Q: What is the target, and where does the antibody sit?

A: It is a magnesium transporter from Verrucomicrobiales, possibly just one domain of it. The site is a surface of strands and neighboring loops, mixing hydrophobic and polar side chains.

Q: The target sequence is: MPSLEAPSDKPYPFVYFITIKNNSNQKVKIFGRKWILTSKDGQKLVVEGEGVVGQFPEILAGEEFNYNSYHVISCDSQVGGAFFGETNNGIPIYTKIPSFELTIPKWA

The starting antibody Fv is: VH: QVQLVQSGAEVKKPGSSVKVSCKASGGSFSSDDFMISWVRQAPGQGLEWMGGITLYIDITNYAQKFQGRVTITADESTSTAYMELSSLRSEDTAVYYCARDAGNFSFYVWGQGTTVTVSS VL: DIQMTQSPSSVSTSVGDRVTITCRASQDIKNALAWYQQKPGKAPKLLIYDASNLFSGVPSRFSGSGSGTDFTLTISTLQPEDFATYYCQQGISLPLTFGGGTKVDIK

Structure prediction before any mutation:
Amino acid sequence: MPSLEAPSDKPYPFVYFITIKNNSNQKVKIFGRKWILTSKDGQKLVVEGEGVVGQFPEILAGEEFNYNSYHVISCDSQVGGAFFGETNNGIPIYTKIPSFELTIPKWA
Amino acid sequence: QVQLVQSGAEVKKPGSSVKVSCKASGGSFSSDDFMISWVRQAPGQGLEWMGGITLYIDITNYAQKFQGRVTITADESTSTAYMELSSLRSEDTAVYYCARDAGNFSFYVWGQGTTVTVSS
Amino acid sequence: DIQMTQSPSSVSTSVGDRVTITCRASQDIKNALAWYQQKPGKAPKLLIYDASNLFSGVPSRFSGSGSGTDFTLTISTLQPEDFATYYCQQGISLPLTFGGGTKVDIK
Repeated sequence: MPSLEAPSDKPYPFVYFITIKNNSNQKVKIFGRKWILTSKDGQKLVVEGEGVVGQFPEILAGEEFNYNSYHVISCDSQVGGAFFGETNNGIPIYTKIPSFELTIPKWA
Repeated sequence: QVQLVQSGAEVKKPGSSVKVSCKASGGSFSSDDFMISWVRQAPGQGLEWMGGITLYIDITNYAQKFQGRVTITADESTSTAYMELSSLRSEDTAVYYCARDAGNFSFYVWGQGTTVTVSS
Repeated sequence: DIQMTQSPSSVSTSVGDRVTITCRASQDIKNALAWYQQKPGKAPKLLIYDASNLFSGVPSRFSGSGSGTDFTLTISTLQPEDFATYYCQQGISLPLTFGGGTKVDIK
């Protein structure tokens, strides 16, 4: 994350650099994403959205789609999520993103 | 595709406040997980980000230049965002845009703009 | 704050020419750069996101390149409808900041 200076009690946007790789033998269209942000006290925030970067990318077999994204958090959080879509044959896909931790910089 | 429709032009005196609305049409903000931002443009000048609101966590962020003078709010039930700028000065004369973020701080949908003129 | 410096501030050129616009960030912004086109009296329109990705519906004569601090927007074969002002914008940190703009005039 870039080192944006902010008070420790203020919200901070975390920027991610994301790659969705199609390891299948079929074209895949991404319809949306779901993100689960879990704060230290176990409270969960579920964020769902249609598309990716305002679009519905189609990823050819063996190819990838790279994009930036962000989430705003107010305290340290664990983040997980998934992308969903379908193959060109109409087979639904759901690809889970490994969870990771976001820590608000101490001096931010 | 969602469109953003802003309130009409305003003429204001120095020292007063203005509140500009930005309504989502053809959709709603409730499906949006990213910031709705306000960007202004003074006559003949470039673009200046003022701040934005992230609805899913109900958090605002403001550019330091406007901190204390700008208030950004939203009403999810009406799919409308608002920007209020107080203590207006002549240099606040500008077109004010709301903009929908694609999720990477790139603005892919913009309102038509609201001209605010501050004159004595 | 990250300062974005665009050059040139204006260019006068002919239909069919290649136009190159540069944008420099005051610190590393990775690939988090957007390019916008704005015509008089209109809101800006997104052309390029994440430095090099062409937004949906944007003609392929537009392309973006660069990473880190130095970025370029290229119009390979200028068309009459490309008369506009172009802005870069960093998307790595708040406050979001724009370049000063490049006005492209068609002779």

How should I read the results?

A: All structures and binding effects here come from computation, not measurement. HC and LC mark the antibody's heavy and light chains, and unmarked residues are the target's. Numbering is sequential along each chain. Each trial is compared with the running best, initially the starting design.

Q: What does HC Leu55Pro + HC Asn104Asp + LC Ser93Pro do?

A: HC Asn104 in CDR-H3 rests against Asn68, while the other two have no steady contact. The variant is predicted to bind more weakly, with no reliable pose. Prolines could distort the loops, or the new charge could be unwelcome, but the effects cannot be separated.

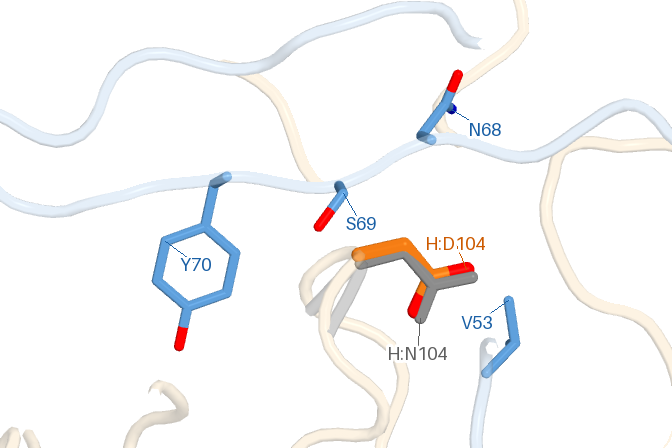
HC Asn104Asp near Asn68, Ser69 and Tyr70, with the old side chain gray, the new one orange and target residues blue. Each close-up shows one of several predicted models, with close polar atoms joined by dashes; the discussion ignores those that don't recur across predictions.

Q: And HC Tyr108Arg?

A: This CDR-H3 tyrosine lies against Gly54. Replacing it is computed to be unfavorable, and the pose becomes uncertain. A flat ring may cover the exposed glycine backbone better than a flexible, charged chain does.

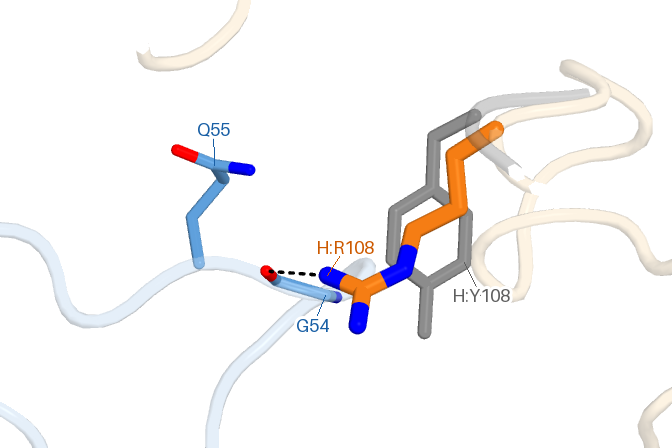
HC Tyr108Arg near Gly54 and Gln55.

Q: What about LC Ser93Lys alone?

A: LC Ser93 in CDR-L3 has no steady partner. Predicted binding is essentially unchanged. The lysine finds no partner either, which probably explains the tolerance.

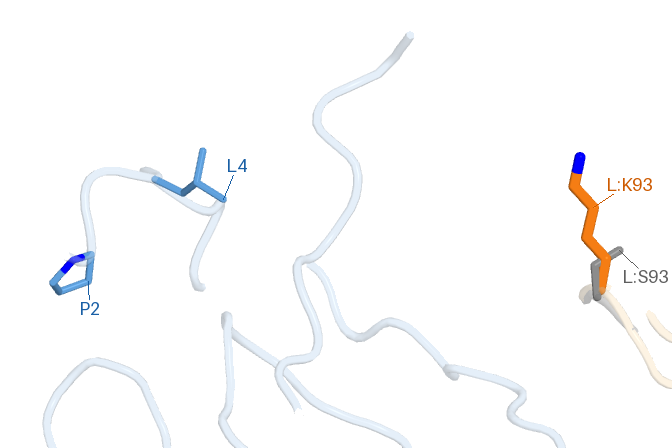
LC Ser93Lys with Pro2 and Leu4.

Q: How does HC Asn104His + LC Ser56His + LC Leu94Phe fare?

A: The original residues touch Asn68, Gln55 and Pro13, respectively. This is a poorer predicted binder, without a trustworthy pose. The larger rings might crowd the interface, though no single one can be blamed.

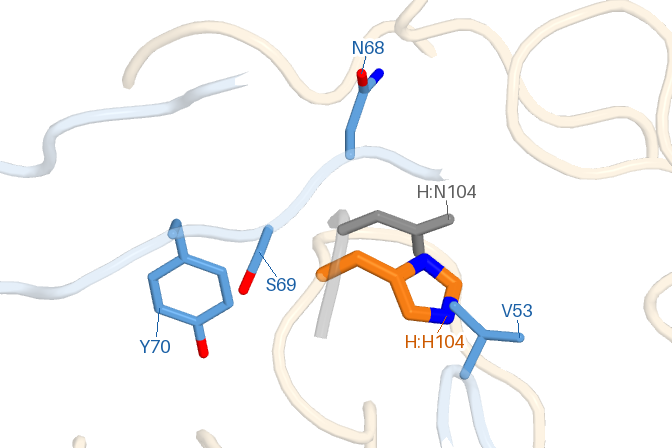
HC Asn104His near Val53, Asn68, Ser69 and Tyr70.

Q: What happens with HC Gly103Ser?

A: The backbone of this CDR-H3 glycine hydrogen-bonds to Ser69 and the Tyr70 backbone. The substitution is computed to be neutral. Serine keeps those bonds and adds side-chain bonds to both residues, but packing against Tyr67, Asn68 and Tyr70 is lost elsewhere, perhaps cancelling the gain.

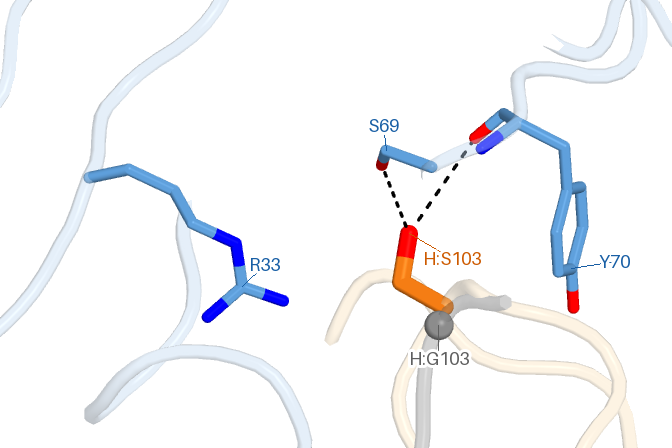
HC Gly103Ser with Arg33, Ser69 and Tyr70.

Q: And HC Phe34Tyr + HC Gly103Ser + HC Phe105Leu?

A: Alongside the glycine's backbone bonds, HC Phe34 in CDR-H1 contacts Arg33 and Tyr70, and HC Phe105 in CDR-H3 covers Pro13, Val15 and Tyr70. Predicted binding stays about level. The tyrosine only grazes Tyr70, the serine keeps just the backbone pairing, and the leucine packs only on Tyr70. The contacts do not explain why these losses are tolerated.

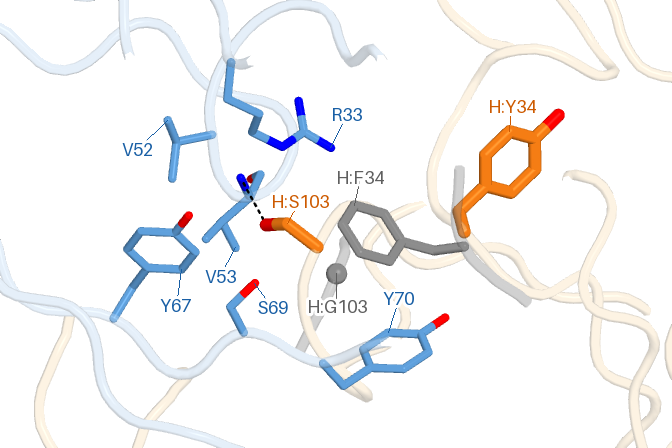
HC Gly103Ser + HC Phe34Tyr with Arg33, Ser69 and Tyr70.

Q: What does LC Ser56Tyr do?

A: This CDR-L2 serine sits against Gln55. The variant is predicted to bind about as tightly. Tyrosine keeps that contact and bonds to Gln55 through its backbone, so the ring itself seems to add little.

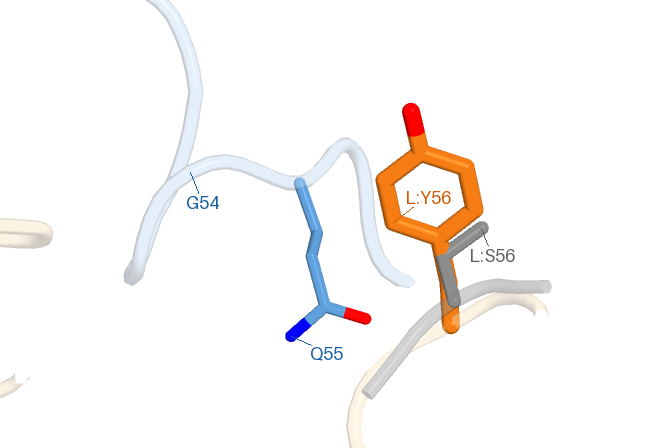
LC Ser56Tyr near Gly54 and Gln55.

Q: What about HC Gly103Ser + LC Asn31Thr + LC Ile92Leu?

A: HC Gly103 bonds to Ser69 and Tyr70, LC Asn31 in CDR-L1 hydrogen-bonds to Asn68, and LC Ile92 in CDR-L3 touches Phe17. The combination is predicted to bind more tightly and becomes the running best. Serine adds its side-chain bonds, threonine gives up the Asn68 bond, and leucine reaches both Val15 and Phe17. LC Ala32 also meets Phe17. Fuller burial of this hydrophobic patch may help, since the serine alone is neutral.

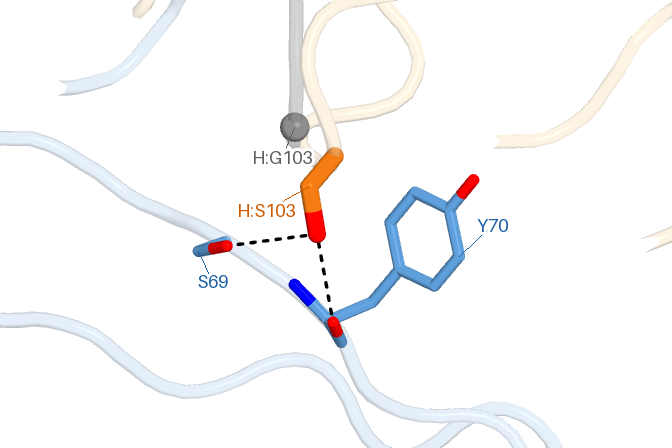
HC Gly103Ser beside Ser69 and Tyr70.

Q: What follows from HC Phe34His + HC Ser103Gly + LC Leu92Ile?

A: HC Phe34 now only brushes Tyr70, HC Ser103 bonds to Ser69 and Tyr70, and LC Leu92 covers Val15 and Phe17. The computed effect is negligible. Histidine makes little contact, glycine retains the backbone bonds, and isoleucine covers the same pair. This hints that the retained LC Thr31 matters to the earlier gain, though it is never tested alone.

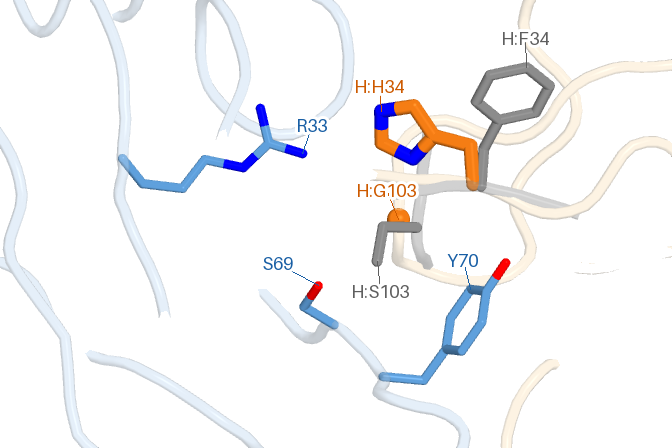
HC Ser103Gly + HC Phe34His with Arg33, Ser69 and Tyr70.

Q: And LC Ser56Leu?

A: In the running best, the serine only skims Gln55. Leucine leaves predicted binding much the same. Like tyrosine, it touches Gln55 and bonds to it through the backbone, again suggesting that the side chain matters little.

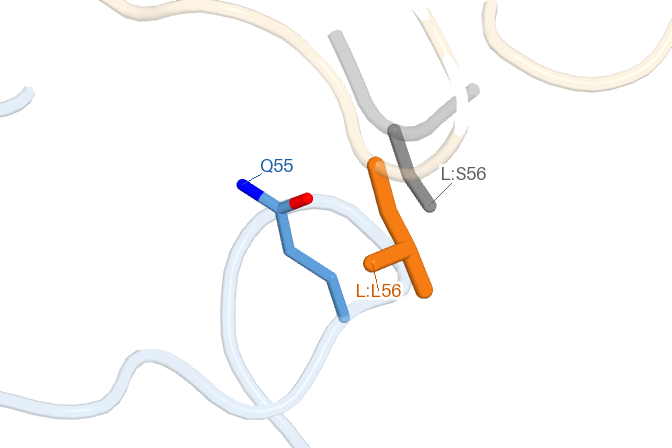
LC Ser56Leu beside Gln55.

Q: How does HC Tyr56Arg + HC Ile59Val + LC Ser93Lys fare?

A: In CDR-H2, HC Tyr56 lies on Leu45 and Val47 and bonds to the Val72 backbone, while HC Ile59 touches Pro11 and Val72. LC Ser93 has no steady contact. This is a better predicted binder, and all three substitutions carry forward. Arginine retains Leu45 and the Val72 bond, valine keeps Pro11, and lysine grazes Tyr12. HC Asp33 trades its Arg33 salt bridge and Val47 contact for packing on Tyr70 and Val72 and a bond to the Val72 backbone. That rearrangement may underlie the gain, but no substitution can take sole credit.

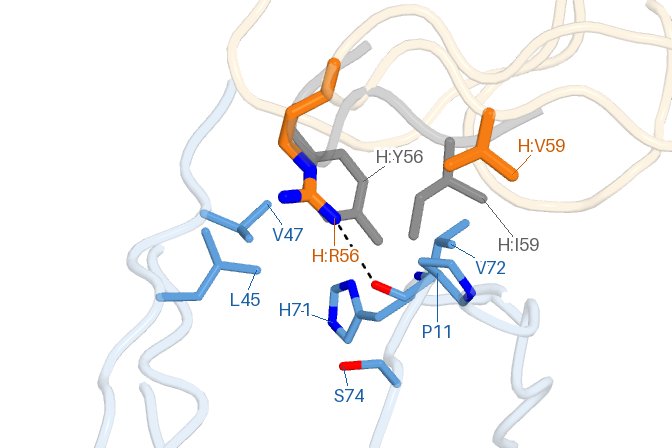
HC Tyr56Arg + HC Ile59Val with Pro11, Leu45, Val47 and Val72.

Q: What does HC Thr60Tyr do?

A: This CDR-H2 threonine bonds to Lys10 through its backbone. The prediction shows no clear change. Tyrosine has no steady contact, so that bond appears dispensable.

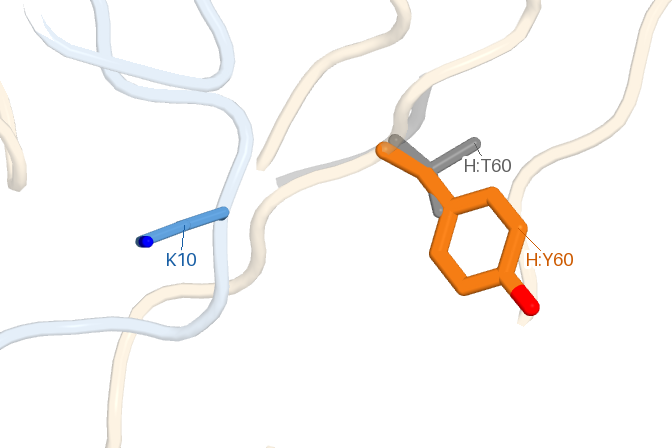
HC Thr60Tyr near Lys10.

Q: And LC Phe55Trp?

A: This CDR-L2 phenylalanine rests on Gln55. The substitution is computed to be favorable and joins the running best. Tryptophan spans both Gly54 and Gln55, and its broader ring probably covers more of the loop where glycine leaves the backbone exposed.

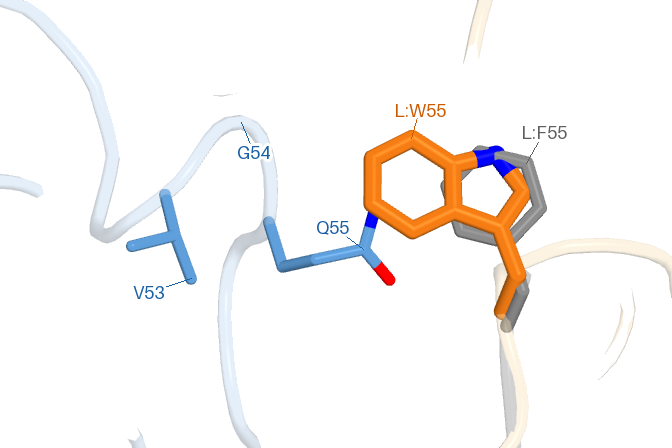
LC Phe55Trp with Val53, Gly54 and Gln55.

Q: What about HC Ser28Tyr + HC Arg56Ile + LC Asp50Tyr?

A: HC Ser28 in CDR-H1 brushes Glu50, and HC Arg56 engages Leu45 and Val72. LC Asp50 in CDR-L2 hydrogen-bonds to Asn68 and the Tyr67 backbone. Together the substitutions are predicted to weaken binding. HC Tyr28 has no steady contact, and HC Ile56 only skims Val46 and Val47. LC Tyr50 packs on Phe17 and Asn66 through Asn68, without aspartate's bonds. HC Arg56's bond to Val72 is gone, as is HC Asp33's, so lost hydrogen bonds plausibly outweigh the added packing.

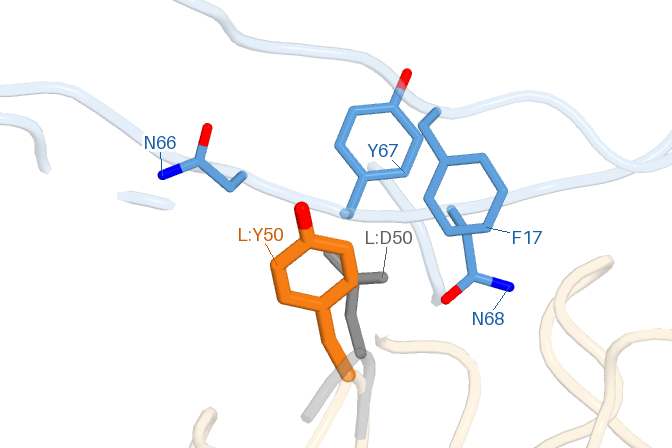
LC Asp50Tyr with Phe17, Asn66, Tyr67 and Asn68.

Q: What happens with HC Ser28Asn + HC Phe105Val + LC Leu54Phe?

A: HC Ser28 and LC Leu54, in CDR-L2, lightly touch Glu50 and Gln55, respectively, while HC Phe105 covers Pro13, Val15 and Tyr70. The variant is predicted to bind far more weakly, and no dependable pose emerges. Valine may be too short for that hydrophobic patch, although leucine is tolerated there in an earlier combination. The other substitutions could also contribute.

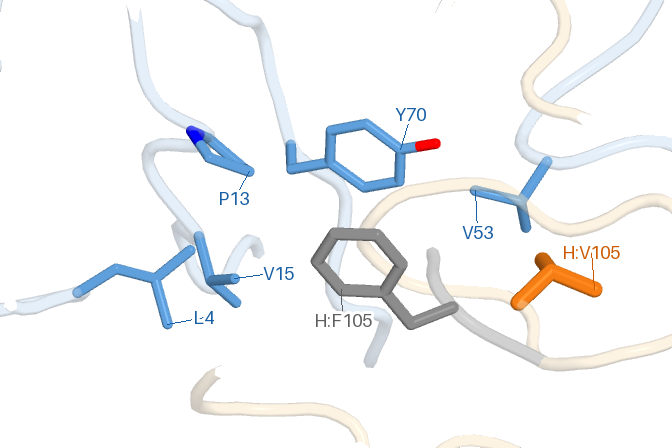
HC Phe105Val, laid onto the earlier design's pose, with Pro13, Val15 and Tyr70.

Q: And HC Phe34Ile + LC Tyr49Arg + LC Leu54Pro?

A: LC Tyr49, a framework residue, packs against Val53, Gln55 and Phe65. HC Phe34 grazes Tyr70, and LC Leu54 grazes Gln55. The result is a poorer predicted binder. Isoleucine and proline remain marginal contacts, while arginine keeps Val53 and bonds to Gln55 but loses Phe65. Bonds from LC Asn53 to Asn66 and LC Ser56 to Gln55 also disappear. Lost aromatic packing or a proline-distorted CDR-L2 could be responsible.

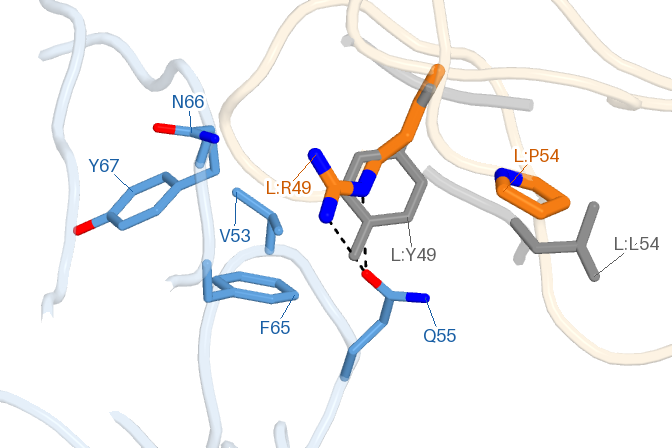
LC Tyr49Arg + LC Leu54Pro with Val53, Gln55, Phe65 and Asn66.

Q: What does LC Ile29Thr do?

A: This CDR-L1 isoleucine hardly reaches Phe17. Predicted binding holds steady. Threonine is equally peripheral, which likely explains why its polarity matters little.

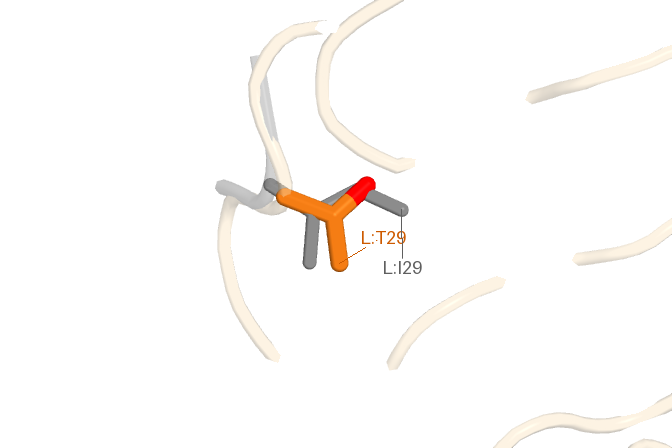
LC Ile29Thr, with no target residue close enough to draw.

Q: Which design is best overall?

A: It carries HC Tyr56Arg + HC Ile59Val + HC Gly103Ser + LC Asn31Thr + LC Phe55Trp + LC Ile92Leu + LC Ser93Lys. It is predicted to bind far more tightly than the start, with moderate confidence in the modelled interface.

Its sequence is: VH: QVQLVQSGAEVKKPGSSVKVSCKASGGSFSSDDFMISWVRQAPGQGLEWMGGITLRIDVTNYAQKFQGRVTITADESTSTAYMELSSLRSEDTAVYYCARDASNFSFYVWGQGTTVTVSS VL: DIQMTQSPSSVSTSVGDRVTITCRASQDIKTALAWYQQKPGKAPKLLIYDASNLWSGVPSRFSGSGSGTDFTLTISTLQPEDFATYYCQQGLKLPLTFGGGTKVDIK

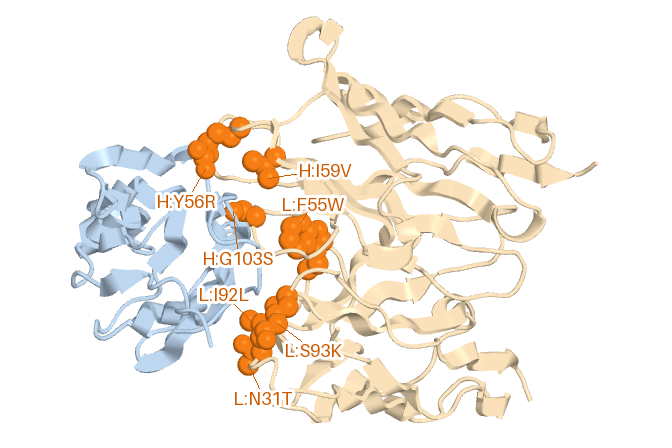
The final complex, with the target pale blue, the binder pale orange and side chains that differ from the start as orange spheres.

Q: What does this target want from a binder?

A: The predictions favor hydrogen bonds along the strand from Asn66 to Val72, flanked by hydrophobic cover. Glycine or serine at HC 103 pairs with the Tyr70 backbone, LC Asp50 bonds to Tyr67 and Asn68, and HC Asp33 and HC Arg56 bond to Val72. Pro13, Val15 and Phe17 suit sizeable nonpolar residues: phenylalanine or perhaps leucine at HC 105, and leucine or isoleucine at LC 92. The loop from Val53 to Gln55 favors aromatics, with the clearest evidence for LC Trp55 and HC Tyr108.

The predictions argue against arginine at HC 108. More tentatively, because these come only in combinations, avoid valine at HC 105, replacing HC Asn104 or LC Tyr49, adding loop prolines, and trading hydrogen bonds for bulk. Single substitutions at LC 29, LC 56, LC 93 and HC 60 offer little predicted gain.